# Mutational analysis of a nanobody designed against a TipAS domain protein

The target is a TipAS antibiotic-recognition domain-containing protein from Actinomycetota.

Target sequence: MKDSEVFEGADDVQQEKWERDLIEKYPESASHVAESKQRMSGWSKEDVVLIQKELAEIDARLVELIDAGVEPEDSRTQDVIADHFRWVSQFWSPNAEAYVALGDMYNESPDFLERFNGIHPKLAPFQRDAMAHYALNALINE

Starting nanobody (numbered sequentially along the chain): QVQLQESGGGLVQPGGSLRLSCAASGTILGIRIMGWYRQAPGKERELVASIVRDRTTKYAESVEGRFTISRDNVKNTLYLQMNSLKPEDTAMYYCRDYGGGSWGQGTQVTVSS

Predicted starting complex, target first:
Amino acid sequence: MKDSEVFEGADDVQQEKWERDLIEKYPESASHVAESKQRMSGWSKEDVVLIQKELAEIDARLVELIDAGVEPEDSRTQDVIADHFRWVSQFWSPNAEAYVALGDMYNESPDFLERFNGIHPKLAPFQRDAMAHYALNALINE
Amino acid sequence: QVQLQESGGGLVQPGGSLRLSCAASGTILGIRIMGWYRQAPGKERELVASIVRDRTTKYAESVEGRFTISRDNVKNTLYLQMNSLKPEDTAMYYCRDYGGGSWGQGTQVTVSS
């Protein structure tokens, strides 16, 4: 299964470029990209469609909360972020630090930021802050 | 590897204030989550406060409103401003880097009437 089918349907050349650019900017992501590719090697086309649908549903739920003026720390937002955490976990197993890093990357990588801004102008920073709250309150035991 | 060194502990009267510092050195690029823990004699180590970079924070209920965690990402230093100190705050205070799992050696805070 080609990685491009999971990440917006770009061809293999474009997907490889994004992976190289990501790893160059965020060297710690190399192991996560490798783990992702290994897990996806066993996925069917139906699995990919479902994965993409799940992400689109998460995006839509976050946009609704943003438009309603709901804060990133609100329990309704955090329920959606729990679903997002499980969605990410299908690719690799983030700990608290890695999940926070992913949220930062959404706002620092031009390719990620372009995707999020295309959905809603407030989505990337809203989701980053919600993910940070989730990491401290749900992923750190103490 | 990240090395952490706490400072700023000491003896203070109830109602007083202290500011703890934790200097991070070594390979510190990418440290996002840090925190303060404390351990009183005969007790288990407990979370006091945590922070993501210089923004999102979480506090133990017992210190909320009295303690403030903050971080200077330029100096790579974590702070804990402790106000309205109580005898119950007496403990060894430890700094933690959640990414690497590193702990400092601790700094003693003693609140005694």
């Amino acid at each position: 299964m080609k990685d491009s089918e999971v990440f917006e349907g770009a061809d293999d050349v474009q997907q490889e470029k994004w992976e190289r650019d990501l790893i160059e900017k965020y060297p710690e992501s190399a192991s996560h990209v490798a783990e992702s590719k290994q897990r996806m090697s066993g996925w069917s086309k139906e699995d990919v469609v479902l994965i993409q649908k799940e992400l689109a549903e998460i995006d839509a739920r976050l946009v609704e909360l943003i438009d309603a003026g709901v804060e990133p720390e609100d329990s309704r937002t955090q329920d959606v972020i729990a679903d997002h955490f499980r969605w990410v976990s299908q690719f690799w197993s983030p700990n608290a630090e890695a999940y926070v890093a992913l949220g930062d990357m959404y706002n620092e990588s031009p390719d990620f930021l372009e995707r999020f801004n295309g959905i809603h102008p407030k989505l990337a920073p809203f989701q980053r802050d919600a993910m940070a709250h989730y990491a401290l309150n749900a992923l750190i035991n103490e | 590897q990240v090395q952490l060194q706490e400072s700023g502990g000491g003896l203070v009267q109830p109602g007083g204030s202290l500011r703890l510092s934790c200097a991070a050195s070594g390979t510190i690029l990418g440290i996002r989550i840090m925190g303060w823990y404390r351990q009183a004699p005969g007790k288990e180590r407990e979370l006091v406060a945590s922070i993501v970079r210089d923004r999102t924070t979480k506090y133990a209920e017992s210190v909320e409103g009295r303690f403030t965690i903050s971080r200077d990402n330029v100096k790579n230093t974590l702070y804990l401003q402790m106000n309205s100190l109580k005898p119950e705050d007496t403990a060894m205070y430890y700094c933690r880097d959640y990414g690497g799992g590193s702990w400092g050696q601790g700094t003693q805070v003693t609140v005694s009437s």

All structures and mutational effects described here are computational predictions rather than measurements.

## Round 1: T56E

With T56E in CDR2 of the binder, predicted binding is weaker. The original threonine rests against target A132. Glutamate reaches further, contacting target H133 and L136 and hydrogen bonding to H133, but it also comes close to target E73. Repulsion between the two carboxylates may outweigh the added contacts. The starting design remains the parent sequence.

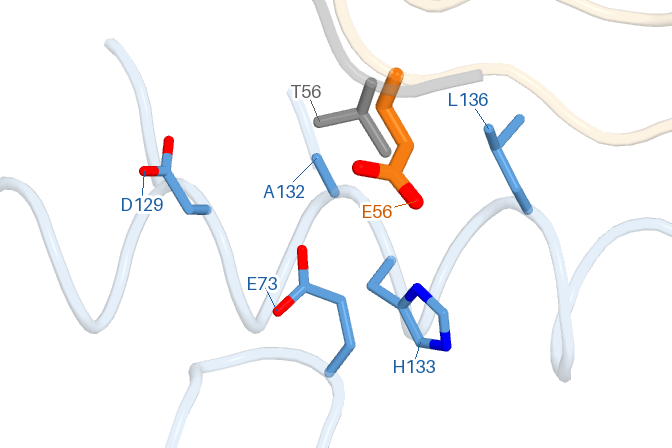
T56E near target E73, A132, H133 and L136, with the old side chain in gray, the new one in orange and target residues in blue. Throughout, dashed lines are the polar contacts of just the one model drawn; the text follows the consensus of the predictions, so the two can differ.

## Round 2: Y98F

The CDR3 mutation Y98F increases predicted affinity. Both rings lie against target I140, so the contacts at this position do not account for the gain. One possibility is that a ring without a hydroxyl is easier to bury beside an aliphatic side chain. Y98F enters the parent sequence.

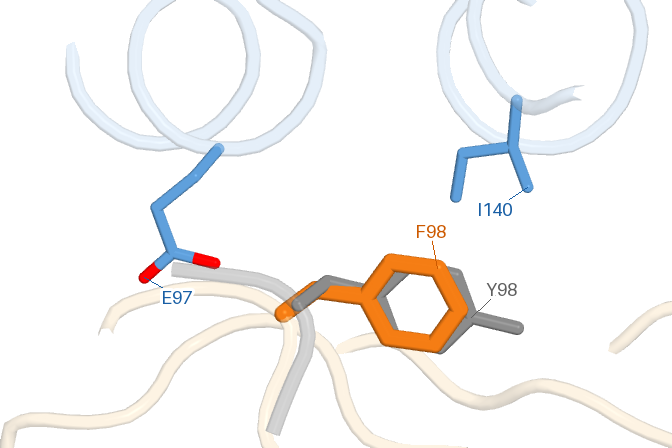
Y98F with target E97 and I140.

## Round 3: R53G+F98Y

R53G+F98Y leaves predicted binding essentially unchanged. Glycine removes the salt bridge from CDR2 to target D104, while the restored tyrosine still meets target I140. Elsewhere, binder Y37 gains a hydrogen bond to target E142, binder K58 gains one to the backbone of target L136, and binder T56 loses contact with L136. Because F98Y reverses a favorable mutation, R53G may be compensating for it. Neither is retained.

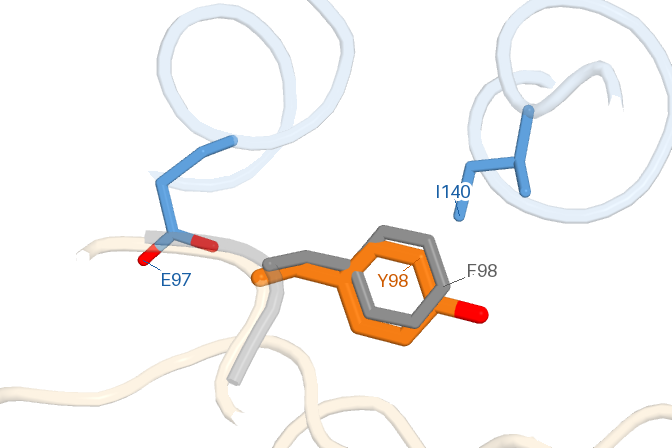
F98Y with target E97 and I140.

## Round 4: T56V+G99K

Predicted binding is stronger with T56V+G99K. Valine replaces the threonine hydroxyl with a methyl group and stays against target A132 and H133, though no longer L136. In CDR3, lysine lies along target E97, which glycine only grazes, and binder R32 gives up its packing against that residue. Either a less polar side chain on the target helix or a positive charge near E97 could help, but their contributions are not separated. Both join the parent sequence.

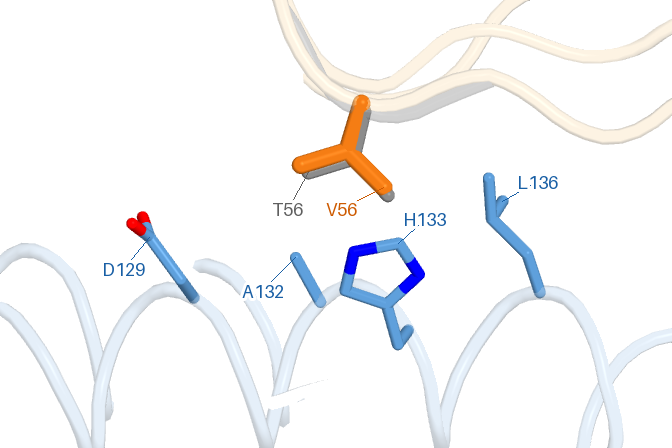
T56V with target D129, A132, H133 and L136.

## Round 5: R32K+I33T

The CDR1 pair R32K+I33T greatly reduces predicted binding. In the parent sequence, R32 forms salt bridges with target E28 and D104, and I33 sits among target A96, E97, V100, L136 and I140. Both make backbone hydrogen bonds to E97. The variant cannot be placed reliably on the target, so its contacts are unknown. Loss of the guanidinium group, a polar threonine in a largely nonpolar site, or both could be responsible. The pair is discarded.

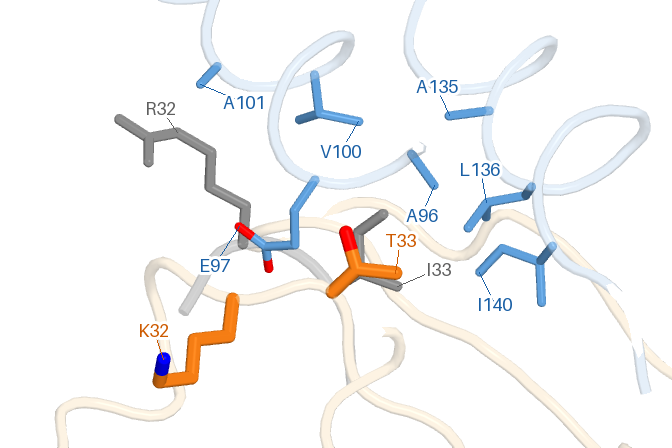
R32K+I33T superimposed on the parent pose, with target A96, E97, V100, A101, L136 and I140.

## Round 6: I33V+T57D

Predicted affinity decreases sharply with I33V+T57D, and no dependable binding mode emerges. Valine is one carbon shorter than isoleucine and may underfill the site around target V100 and I140. Aspartate adds a charge in CDR2, where T57 makes only slight contact with target L136. The loss cannot be assigned to either mutation alone, and the parent sequence is kept.

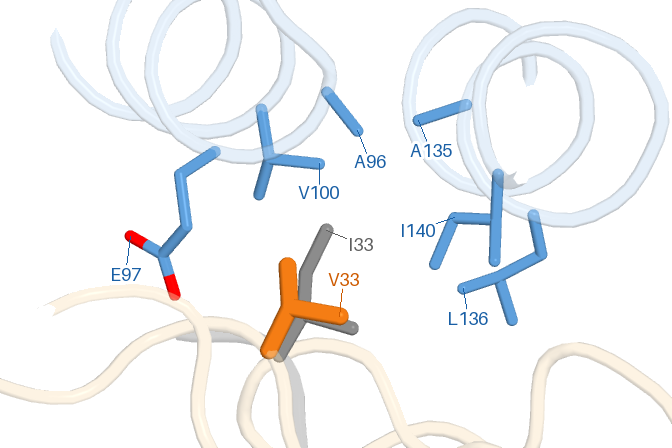
I33V superimposed on the parent pose, with target A96, E97, V100, L136 and I140.

## Round 7: T57I

With T57I alone, predicted binding is much weaker. The orientation of the binder becomes uncertain, which the marginal contact between T57 and target L136 does not explain. Threonine may instead support the conformation of CDR2. This sensitivity also means that T57D could have caused the loss in round 6. T57 is retained.

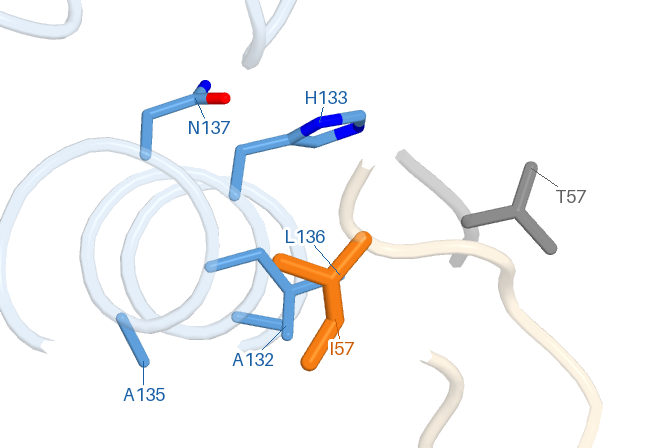
T57I superimposed on the parent pose, with target H133, L136 and N137.

## Round 8: R53N

R53N in CDR2 improves predicted binding. The salt bridge to target D104 becomes a hydrogen bond from the shorter, neutral asparagine. Binder framework residue L47 also gains contact with target I140, while binder I33 loses contact with target L136. Asparagine may engage D104 at a lower cost in flexibility, or avoid crowding a second positive charge onto an aspartate already paired with binder R32. R53N is carried forward.

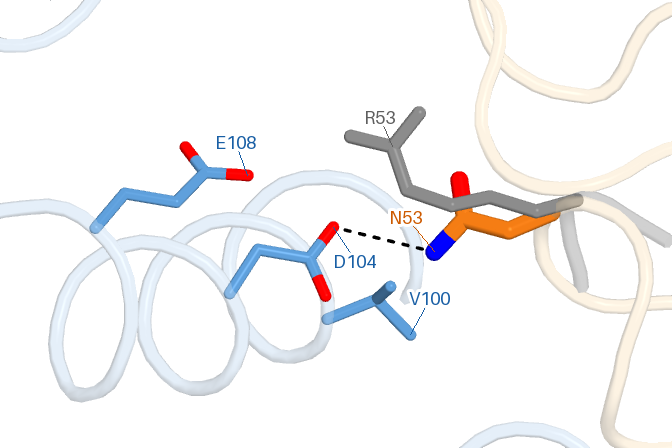
R53N with target V100, D104 and E108.

## Round 9: I51T+R55F

Combining two CDR2 mutations, I51T+R55F, reduces predicted binding. Binder I51 has no consistent target contact, and threonine only brushes target L136. Binder R55 forms a salt bridge with target D129 and lies against the like-charged target R128, whereas phenylalanine scarcely reaches D129. The cost could arise from the lost ion pair, an exposed aromatic ring or poorer packing within the nanobody. Neither mutation is adopted.

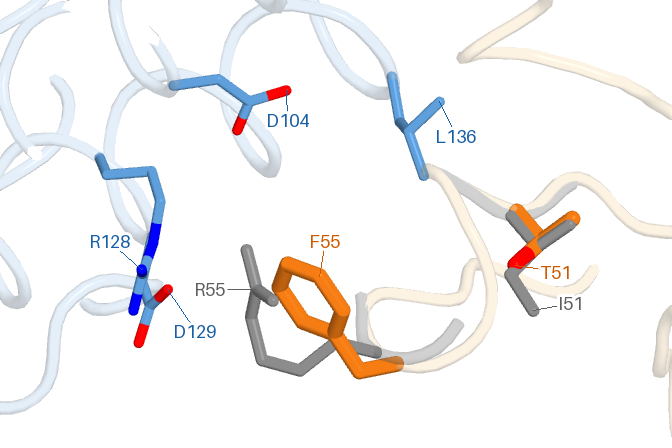
I51T+R55F with target D104, R128, D129 and L136.

## Round 10: K99Y

Predicted affinity is about the same with K99Y. Tyrosine rests against target E97 as lysine does, suggesting that a positive charge is not essential at this CDR3 position. The parent sequence keeps K99.

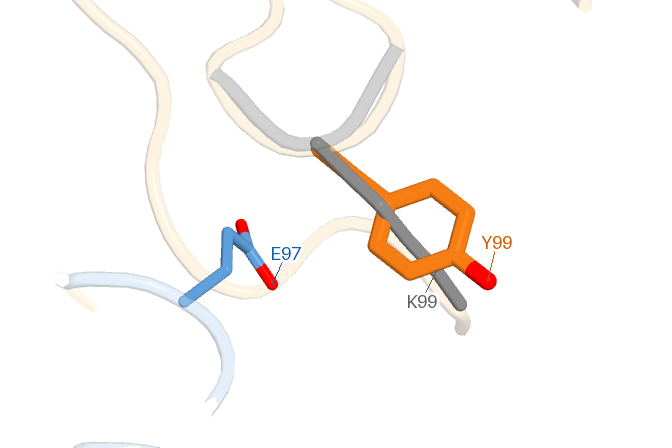
K99Y with target E97.

## Round 11: N53A+V56T

N53A+V56T decreases predicted affinity. Alanine loses the hydrogen bond to target D104, and threonine contacts target A132 but not H133. Three other interactions disappear: the salt bridge from binder R32 to target E28, the packing of binder L47 against target I140, and the hydrogen bond from binder K58 to target N137. The two CDR2 mutations appear to loosen the wider interface, although their shares are unresolved. The parent sequence stands.

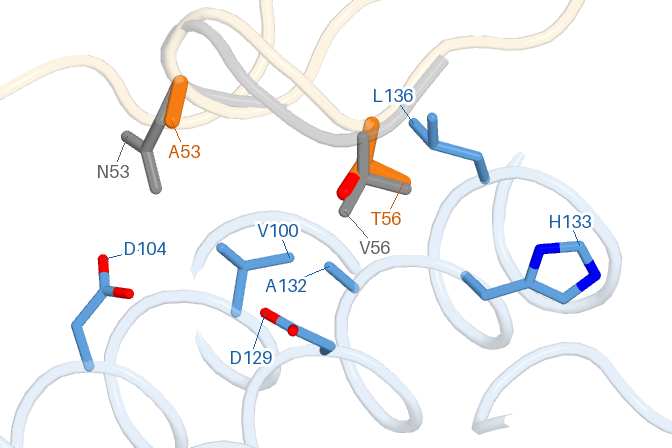
N53A+V56T with target D104, A132 and H133.

## Round 12: I33R+V56F

For I33R+V56F, predicted binding is far weaker, and the complex has no well-defined arrangement. Arginine brings a long, charged side chain to the site where I33 meets target A96, E97, V100 and I140. Phenylalanine adds bulk where V56 meets target A132 and H133. Either could prevent close approach to the target helices, and both are rejected.

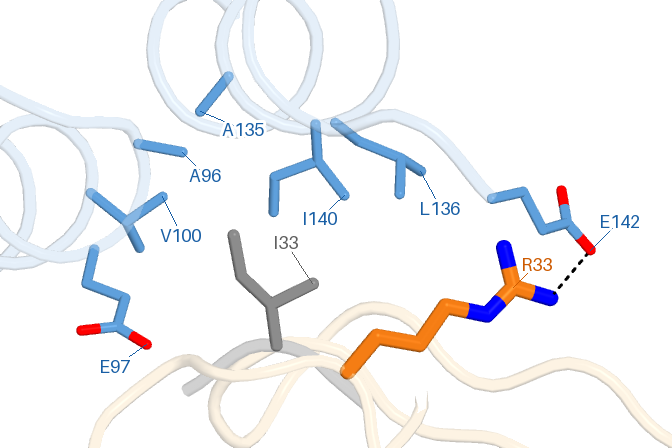
I33R with target A96, E97, V100, I140 and E142.

## Round 13: R32Y+K99N

Predicted binding is reduced by R32Y+K99N. Tyrosine preserves the backbone hydrogen bond to target E97 and lies across E97, V100, A101 and D104, but the salt bridges to target E28 and D104 are gone. Asparagine, like lysine, contacts E97. Since position 99 tolerates a neutral residue in round 10, the lost salt bridges are the likelier cause, though R32Y is not tested alone. The parent sequence is unaltered.

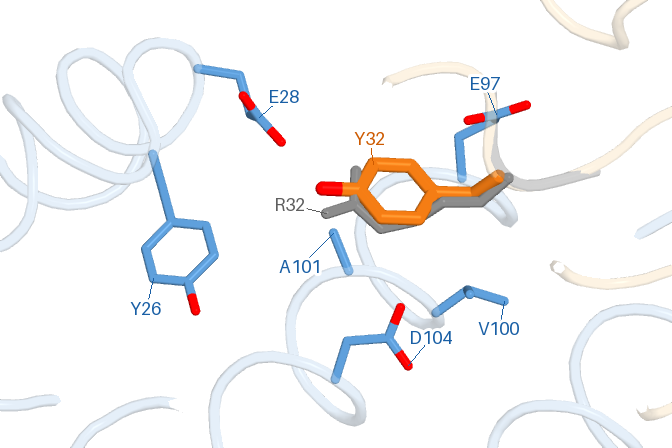
R32Y with target E28, E97, V100, A101 and D104.

## Round 14: R32P

R32P causes a large decrease in predicted affinity. Proline touches target E97 and V100 but loses both salt bridges, the contact with target A101 and the backbone hydrogen bond to E97. New contacts from binder V56 to target D129 and from binder K99 to E97 do not compensate. Proline lacks an amide hydrogen and constrains the loop, which may explain a greater loss than in the tyrosine variant. R32 stays.

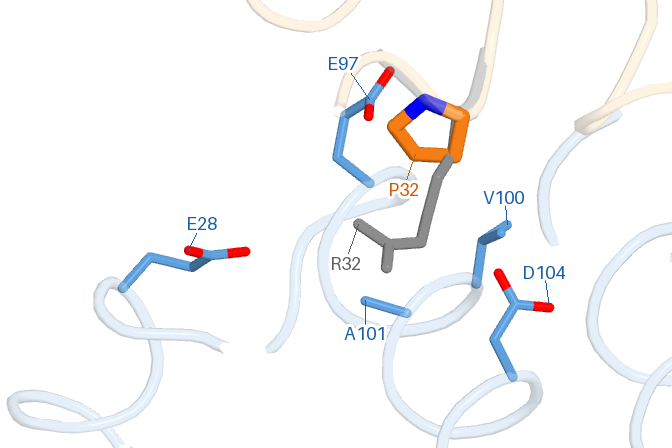
R32P with target E28, E97, V100, A101 and D104.

## Round 15: G30N+R32K

With G30N+R32K, predicted binding is effectively unchanged. Binder position 30 only skims target E97 with either residue. Lysine loses the salt bridge to target E28 but keeps the one to D104, the backbone hydrogen bond to E97 and the packing against V100 and A101. This suggests that the E28 pairing is dispensable and points to I33T as the main liability in round 5. Neither mutation is carried forward.

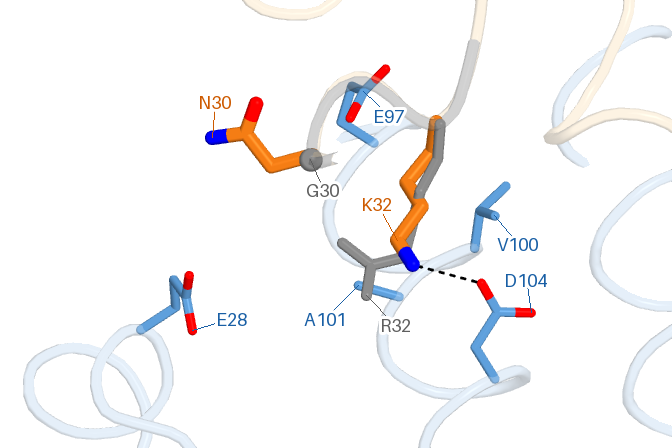
G30N+R32K with target E28, E97, V100, A101 and D104.

## Round 16: G30D

G30D has no appreciable effect on predicted affinity. Aspartate, like glycine, makes minimal contact with target E97, and binder L47 loses its contact with target I140. This CDR1 position is probably too peripheral for the added negative charge to matter. G30 remains in the parent sequence.

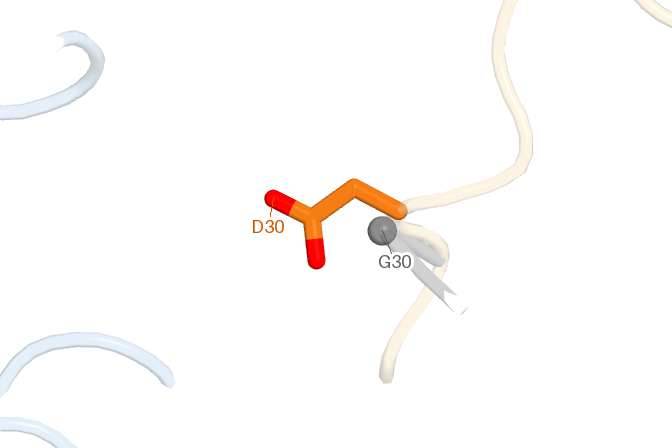
G30D, with no target residue near enough to be drawn.

## Round 17: V52P+T57Q

V52P+T57Q markedly weakens predicted binding and leaves the binding mode unresolved. In the parent sequence, V52 nestles among target V100, A132 and L136, while T57 lightly touches target H133 and L136. Proline could disturb this nonpolar contact or the CDR2 backbone, but position 57 is sensitive on its own, so the cause is ambiguous. Both mutations are dropped.

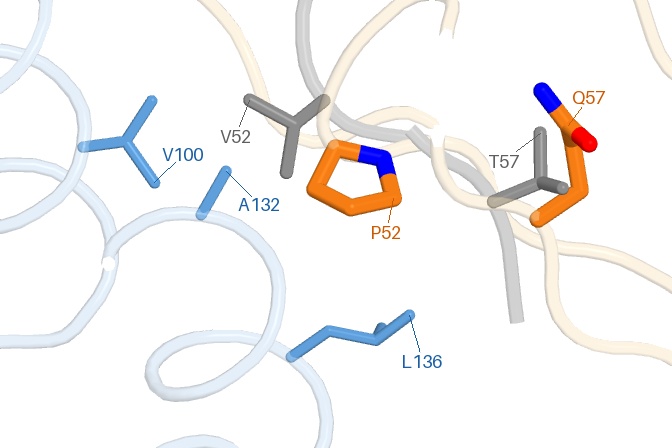
V52P+T57Q with target V100, A132 and L136.

## Round 18: R55S

Predicted binding with R55S is comparable to that of the parent sequence. Serine makes no lasting target contact, removing both the salt bridge to target D129 and the close approach to the positively charged target R128. Attraction and repulsion may roughly cancel here, so the lost salt bridge alone is unlikely to explain round 9. R55 is kept.

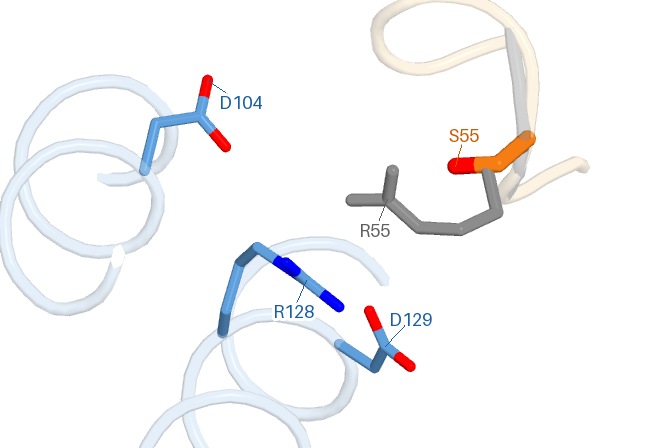
R55S with target D104, R128 and D129.

## Final design and interface preferences

The best design carries R53N+T56V+Y98F+G99K. Its predicted binding is much stronger than that of the starting nanobody, and its interface is modelled with confidence.

Final sequence: QVQLQESGGGLVQPGGSLRLSCAASGTILGIRIMGWYRQAPGKERELVASIVNDRVTKYAESVEGRFTISRDNVKNTLYLQMNSLKPEDTAMYYCRDFKGGSWGQGTQVTVSS

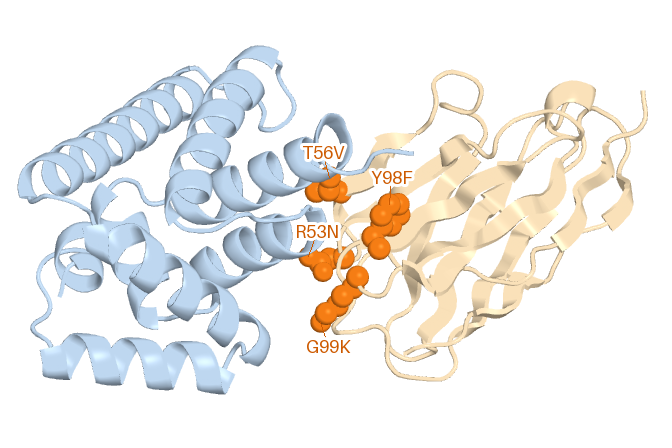
The final complex, with the target in pale blue, the binder in pale orange and the side chains changed by R53N+T56V+Y98F+G99K as orange spheres.

The predictions favor a binder that covers the nonpolar target surface formed by A96, V100, A132, L136 and I140. Medium-sized aliphatic residues serve at binder positions 33, 52 and 56, supported by L47, S50 and K58, and phenylalanine is preferred to tyrosine at position 98.

At the adjoining acidic surface, the predictions favor arginine or lysine at binder position 32, paired with target D104 and able to make a backbone hydrogen bond to target E97. A short, neutral hydrogen bond donor, asparagine, suits binder position 53. Lysine and tyrosine serve about equally at position 99, and positions 30 and 55 tolerate the small polar replacements tried.

The predictions disfavor proline at binder position 32, glutamate at 56 and replacement of T57, as every variant lacking that threonine fares much worse. Changes to I33 or V52 and a neutral residue at position 32 also appear best avoided, although that evidence comes mostly from paired mutations.